# Swapping side chains on a nanobody against a CopC domain-containing protein

The target is a CopC domain-containing protein: MNRQKWILALALALLLAAWRPWAVQAHAVPVQSIPADGAVLTSSPKQVTVTFSNVLDPSGSQLVVYDRRGQKVDIGDCGVAAVDPTRKTLVTTLESDLPPGKYNIYWTSITDTEDVHDGHVVNGQLEFFIAEPPWLTFLKGVGIALGVATALGGWFGFMATRRQLKRLEQKLQGA

The starting nanobody, numbered sequentially along its chain: QVQLQESGGGLVQPGGSLRLSCAASGTTFSIGFMGWYRQAPGKERELVASIFRDGSTDYAESVEGRFTISRDNVKNTLYLQMNSLKPEDTAMYYCRDMMSDSWGQGTQVTVSS

This is the structural model for those sequences.
């Protein structure tokens, strides 16, 4: 009695454990990226890497990176990362010294199977930002403050000049 | 390979409207990241409007509030509704599938009194 219950319990546990891996047969979707989705960076990244949930077909899987103005900022070298033996990572090199702003990573993944149908092709986007240096934000604030002060000074000068002209007009008419 | 064909350009008076169309054809391809660009004589080609896979849109500052990008996934067609046109909008307009880096041949828009 006890041995049969233990054998059946062990068999059920093994079946449940084995069931989980094959029950998650899905398309290749991003599970990690560098830069991370939505990341705000302080410097221009050298490359983008995106790691997917399944093995990739290198002939059809790709990354493209665009700035907010629609300029392509990757150098067209996208491929499966050689350093990732699981073959789940795409990498592409970015142009150097990218300016501050919003960047979009467009990805296409094709799962590595013999059957390459639309059901195995997935597309999506990720984004990252390059922040302006804090000293540049401070300098822009100083520039705006100086501009406002100049405009206010000019307005007060204009109003003062108009008052003097009106006073002179009154004196000439009264004379 | 995606093939793009623009239409709807023409001559219009300032303040007028035009609607550009970009028909996409070729292999089965979900319209994802697409945009309209323009190139005025003597200037570099610039992005005017873009639409992302999730339907969000982005516009150049010079056209925001006047132009509207949209798409019809049933017809595989990208649109650019241009209202309150100005002479500075005169340019050759191109649609681009930004994932495959495919361009249309362009359609001329001329805004002149």
């Amino acid at each position: 009695m006890n041995r049969q219950k233990w054998i059946l319990a062990l068999a059920l546990a093994l079946l449940l454990a084995a069931w989980r891996p094959w029950a998650v047969q899905a398309h290749a979707v991003p599970v990690q990226s560098i830069p991370a989705d939505g990341a705000v960076l302080t410097s221009s990244p050298k490359q983008v890497t995106v790691t997917f949930s399944n093995v990739l077909d290198p002939s059809g899987s790709q990354l493209v990176v665009y700035d907010r103005r629609g300029q392509k900022v990757d150098i067209g070298d996208c491929g499966v990362a050689a350093v990732d033996p699981t073959r789940k990572t795409l990498v592409t090199t970015l142009e150097s010294d990218l300016p501050p702003g919003k960047y979009n990573i467009y990805w296409t993944s094709i799962t590595d199977t013999e059957d390459v149908h639309d059901g195995h092709v997935v597309n999506g986007q990720l984004e990252f930002f390059i922040a302006e240096p804090p000293w540049l934000t401070f300098l822009k604030g100083v520039g705006i403050a100086l501009g406002v002060a100049t405009a206010l000074g000019g307005w007060f000068g204009f109003m003062a000049t108009r008052r003097q002209l009106k006073r002179l007009e009154q004196k000439l008419q009264g004379a | 390979q995606v093939q793009l064909q623009e239409s709807g350009g023409g001559l219009v008076q300032p303040g007028g409207s035009l609607r550009l169309s970009c028909a996409a054809s070729g292999t089965t391809f979900s319209i994802g990241f697409m945009g309209w660009y323009r190139q005025a004589p003597g200037k570099e080609r610039e992005l005017v409007a873009s639409i992302f896979r999730d339907g969000s849109t982005d516009y150049a500052e010079s056209v925001e509030g006047r132009f509207t990008i949209s798409r019809d996934n049933v017809k595989n067609t990208l649109y650019l509704q241009m209202n309150s046109l100005k002479p500075e909008d005169t340019a050759m307009y191109y649609c681009r599938d930004m994932m495959s880096d495919s361009w249309g041949q362009g359609t001329q828009v001329t805004v002149s009194s």

All structures and binding outcomes here are computer predictions, and none has been measured.

## CDR3 and the target strand from Q62 to Y66

After M98Y/M99I, the binder is predicted to bind far more loosely than the starting design, our first reference. The two methionines make backbone hydrogen bonds to target Y66 and Q62, respectively. M98 also rests against target Y66, while M99 lies across target Q62, V64, Y106 and W107. The variant cannot be placed reliably on the target. Flexible methionines may fit where a ring or a branched chain cannot, but neither swap is tested alone.

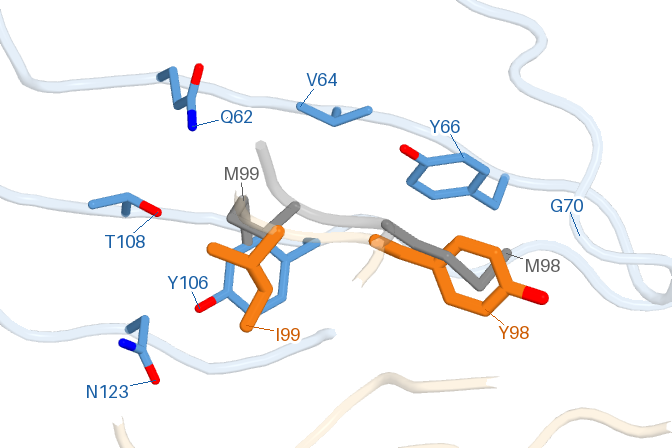
Binder swaps M98Y/M99I near target Q62, V64, Y66 and Y106, with old side chains gray, new ones orange and target residues blue. Throughout, dashed lines are the polar contacts of just the one model drawn; only those that persist from model to model count as bonds in the text.

## CDR1 and CDR2 around target Y106 and N123

The model says F33I/F52Y strengthens the interface, and this variant becomes the reference. Binder F33 touches target Y66 and Y106, whereas isoleucine keeps only Y106. At binder position 52, tyrosine preserves the ring's packing against target Y106 and Q125 and adds a hydrogen bond to Y106. The gain could come from the new hydroxyl, the smaller residue at 33, or both.

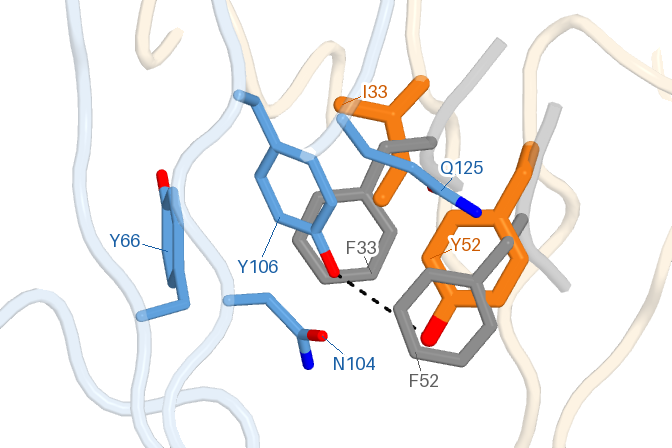
Binder swaps F33I/F52Y beside target Y66, N104, Y106 and Q125.

With I31Q, predicted binding stays put, and the reference is unchanged. Glutamine adds a contact with target V121, but both residues hydrogen-bond to target N123 through their own backbone, which may be why the side chain matters little here.

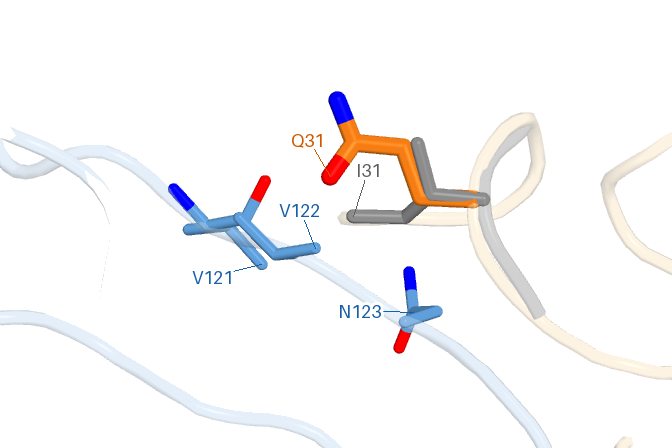
Binder swap I31Q beside target V121, V122 and N123.

For R53Y/S100I, computed binding is steady, so neither swap is kept. Binder R53 lies against target N123 and hydrogen-bonds to its backbone. Tyrosine covers target N123 and G124 and bonds to the Q125 backbone instead. Binder position 100 only grazes target Q62 either way. Elsewhere, binder D101 meets target K72 while binder Y52 loses its packing against Q125, so the changes look like an even trade.

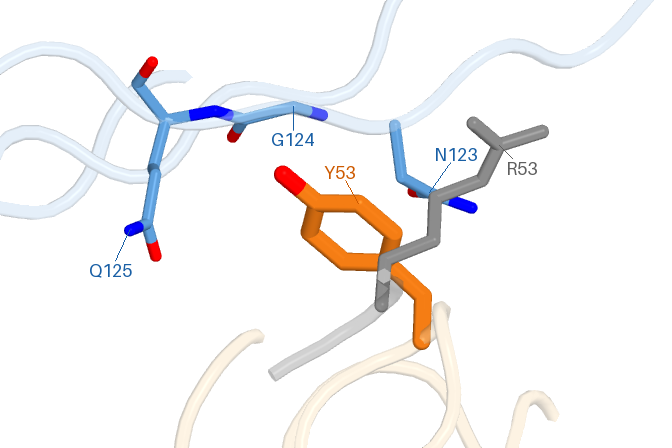
Binder swap R53Y beside target N123, G124 and Q125.

With I31Q/R53S, the binder is expected to grip the target far better, and both swaps enter the reference. Serine stays against target N123 without arginine's hydrogen bond, binder Q31 now only brushes N123, and binder D101 reaches target K72. These contacts hardly explain so large a gain. Since I31Q alone is neutral, R53S makes the difference, at least alongside Q31. Perhaps a small residue settles against this strand more easily than arginine or tyrosine.

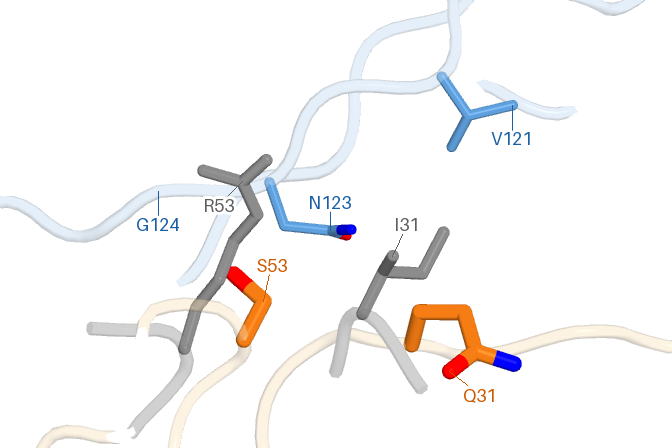
Binder swaps I31Q/R53S near target V121, N123 and G124.

After I33F/S53R, the binder is predicted to hold much more loosely, and the reference stands. Phenylalanine touches target Y106 as isoleucine does. Arginine keeps target N123 and adds packing and a hydrogen bond at target V121, while binder Y52 gains a bond to target Q125. However, binder M99 comes away from target Y106 and W107. The bulkier pair may win local contacts at the expense of CDR3's hydrophobic seat.

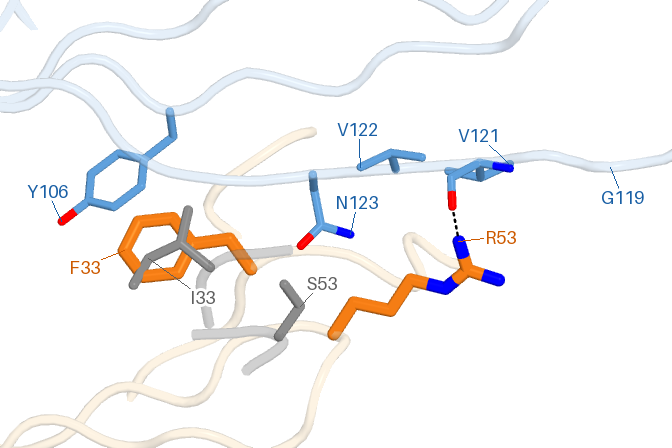
Binder swaps I33F/S53R near target Y106, V121 and N123.

## The aromatic patch at target Y66 and Y106, and its margins

The model says I33T/R96A greatly weakens the interface, so it is set aside. Threonine retains the contact with target Y106 and adds a hydrogen bond to target Q125. Binder R96 lies against target Y66 and bonds to the G70 backbone, whereas alanine makes no lasting contact. Binder M99 also loses target V64 and W107. Removing arginine's reach and hydrogen-bond donors is the likelier cause, though this pair alone cannot show it.

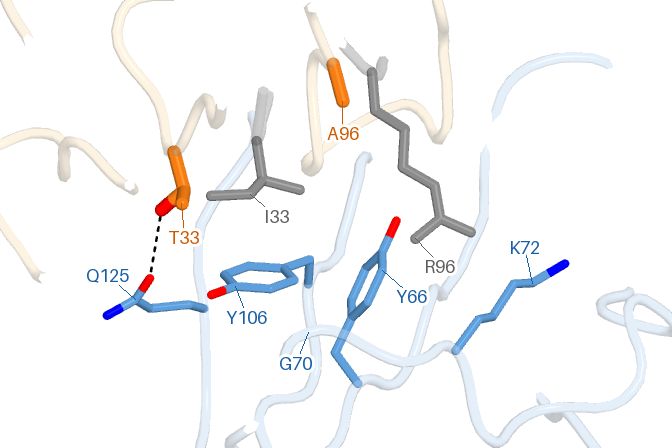
Binder swaps I33T/R96A among target Y66, G70, Y106 and Q125.

With Y52H/M98V, predicted binding goes down sharply, and the reference stays. Binder Y52 at this stage packs against target Y106, G124 and Q125 and bonds to the backbone of the last two. Histidine loses those bonds and the Y106 contact. Valine at 98 keeps methionine's interactions with target Y66 and adds Y106. The binder also shifts: its Y37 and L47 lose their bond and packing, respectively, with target G70, and its M99 leaves Y106. Either swap could be responsible.

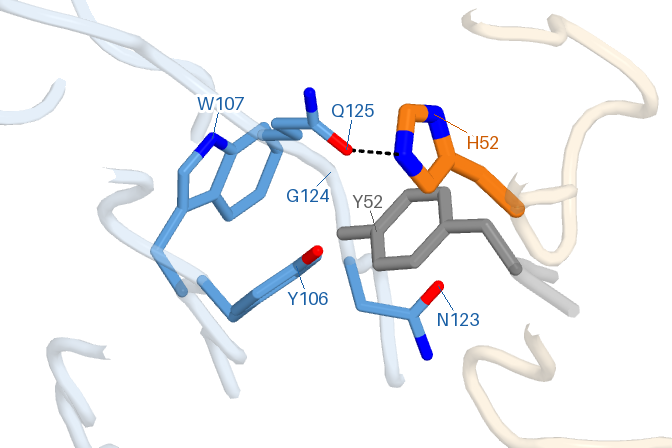
Binder swap Y52H beside target Y106, G124 and Q125.

For Q31L, modelled binding is lower, so glutamine stays. Binder Q31 only skims target N123, and leucine finds no stable partner. A polar side chain may suit this peripheral spot better, but such sparse contacts do not settle the reason.

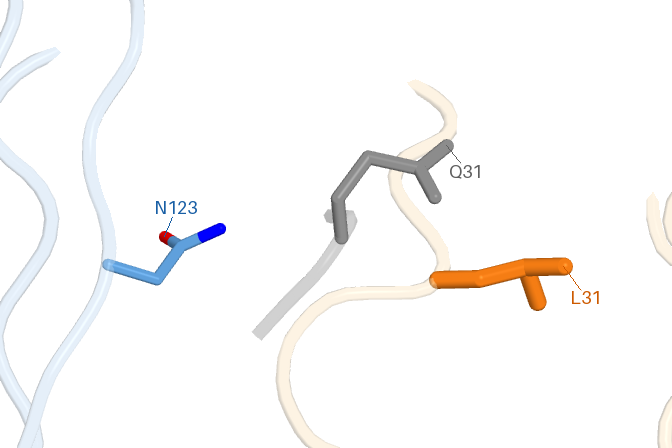
Binder swap Q31L near target N123.

With Y52S/M98Y, the binder is expected to grip far worse, and neither swap is retained. No dependable bound arrangement emerges, so there are no new contacts to read. Serine removes the ring that spans target Y106, G124 and Q125, while tyrosine adds bulk where binder M98 meets target Y66. Both variants carrying M98Y behave this way, which casts suspicion on it without isolating it.

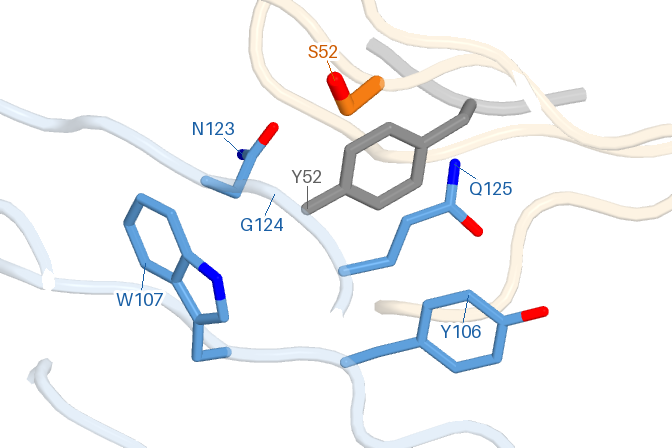
Binder swap Y52S near target Y106, G124 and Q125.

After I33T, the binder is predicted to bind as before, and the reference keeps isoleucine. Both side chains branch at the beta carbon and rest against target Y106, so compact shape may count for more than hydrophobicity. This also points to R96A as the source of the large loss with I33T/R96A.

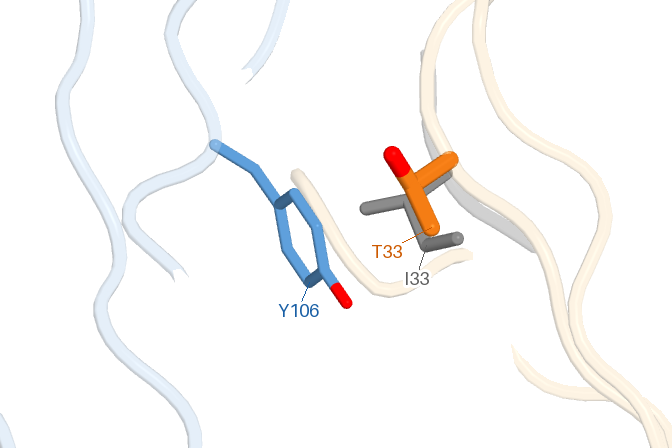
Binder swap I33T against target Y106.

## CDR1 and the framework contacts with target R68 to G70

The model says G32E strengthens the interface, making this the new reference. Glutamate, like glycine, scarcely reaches target N123, but the binder repositions. Its Q31 gains packing against target V121 and a backbone hydrogen bond to N123, and its I33 now meets N123 too. In exchange, binder Y37 loses its bond to target G70, binder L47 leaves G70, and binder D101 loosens from target K72. The benefit looks indirect, perhaps because replacing glycine restricts the loop.

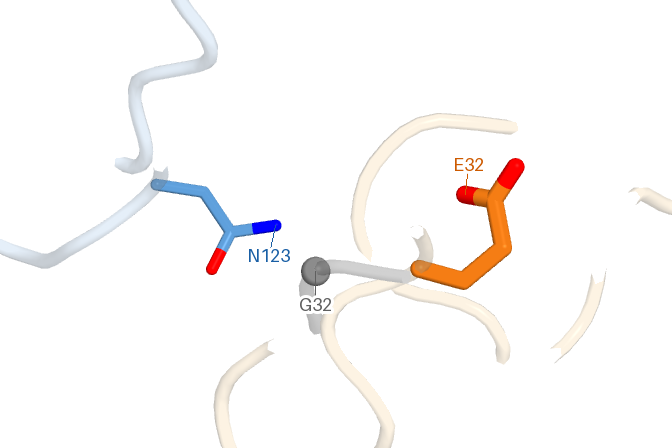
Binder swap G32E near target N123.

With E32S, computed binding stays where it is, and E32 remains in the reference. Serine is just as marginal against target N123, although binder D101 regains target K72. The negative charge therefore seems dispensable, consistent with the earlier gain coming from the removal of glycine.

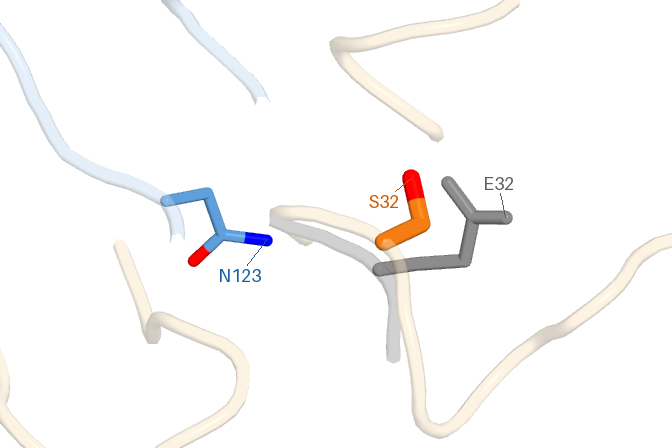
Binder swap E32S near target N123.

For E32G/I33F, predicted binding is much lower, and the variant is dropped. Position 32 still hardly meets the target, while phenylalanine at 33 keeps target Y106 and trades N123 for Y66. The binder shifts, restoring its Y37 and L47 interactions with target G70. It loses the contact between its Q31 and target V121, and the salt bridge between its E44 and target R68. Glycine presumably undoes the earlier gain, and the larger ring may add to the cost.

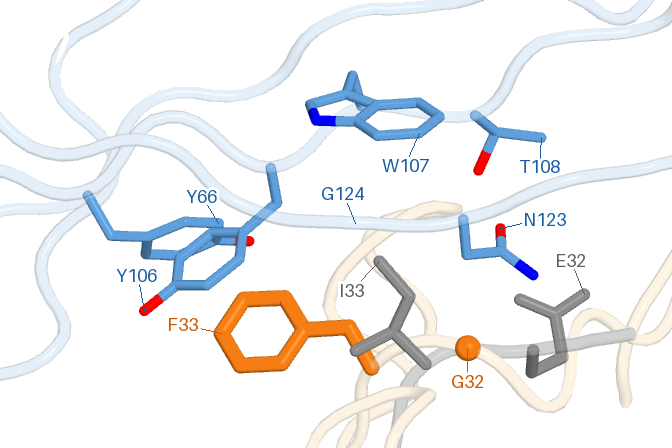
Binder swaps E32G/I33F near target Y66, Y106 and N123.

## The CDRs facing target Y106 and K72

With I33F/Y52G, the binder is expected to grip worse, leaving the reference in place. Phenylalanine keeps target Y106 and N123 and extends to G124. Glycine gives up tyrosine's packing against target Y106, G124 and Q125, retaining only a glancing touch on Q125. As the binder moves, its F29 and E32 meet target V121 and N123, while its Q31 loses its hold on both. The new ring may partly fill the space Y52 vacates, which could explain a milder loss than in the other I33F variants.

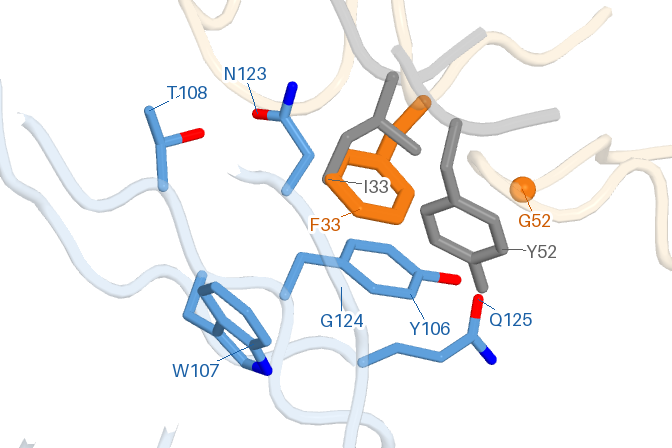
Binder swaps I33F/Y52G beside target Y106, N123, G124 and Q125.

After I33V/D101K, the binder is predicted to bind far more loosely, and the swaps are discarded. The variant has no trustworthy placement on the target. Valine trims a side chain that touches target Y106 and N123, while lysine reverses the charge of a residue at the fringe of target Y66 and K72. Given the earlier tolerance for threonine at 33, repulsion from K72 is a plausible cause, though D101K is not tested alone.

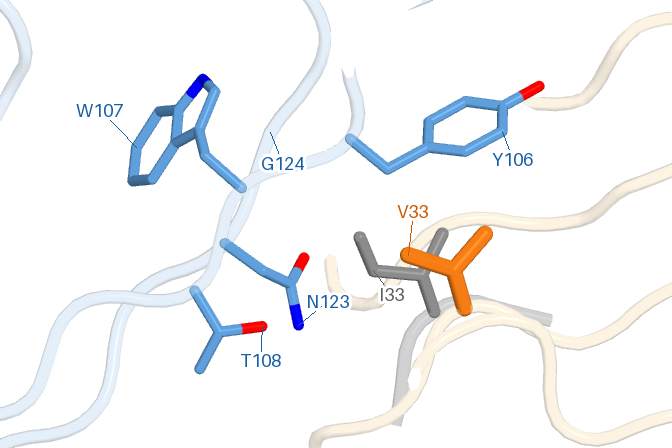
Binder swap I33V near target Y106 and N123.

## The interface as a whole

The best design carries I31Q/G32E/F33I/F52Y/R53S and is predicted to bind far better than the start, with a confidently modelled interface.

Its sequence is: QVQLQESGGGLVQPGGSLRLSCAASGTTFSQEIMGWYRQAPGKERELVASIYSDGSTDYAESVEGRFTISRDNVKNTLYLQMNSLKPEDTAMYYCRDMMSDSWGQGTQVTVSS

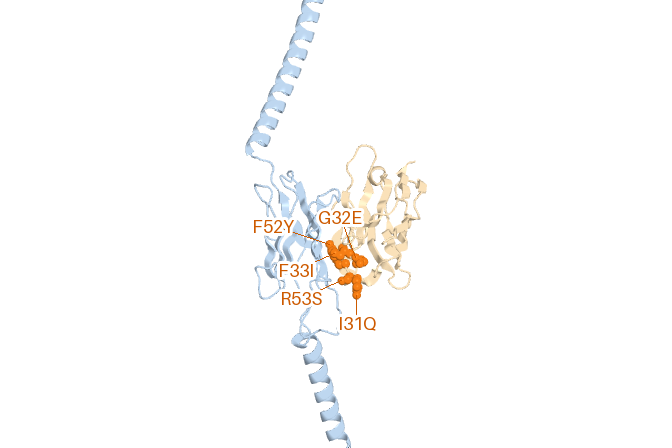
The final complex, with the target pale blue, the binder pale orange and side chains that differ from the start as orange spheres.

The predictions favor a binder that covers the target's aromatic patch and hydrogen-bonds around it. In CDR3, that means flexible methionines at 98 and 99, with backbone bonds to target Y66 and Q62, and with M99 spread over target V64, Y106 and W107. It also means arginine at 96, reaching target Y66 and the G70 backbone. Binder framework residues Y37, E44 and R45 hold the target loop from R68 to G70, though no swap tests them.

Toward the target stretch from V121 to Q125, the predictions favor tyrosine at binder position 52 and a compact, branched residue at 33, both against target Y106. They also prefer a small serine at 53, which ends up hydrogen-bonded to target N123, glutamine over leucine at 31, and glutamate or serine over glycine at 32.

They argue against shortening binder R96 to alanine and, on the evidence of paired swaps, against phenylalanine at 33, arginine at 53, a smaller residue at 52, replacing the CDR3 methionines, or placing lysine near target K72. Extra local contacts do not guarantee better predicted binding, especially when binder M99 loses some of its own.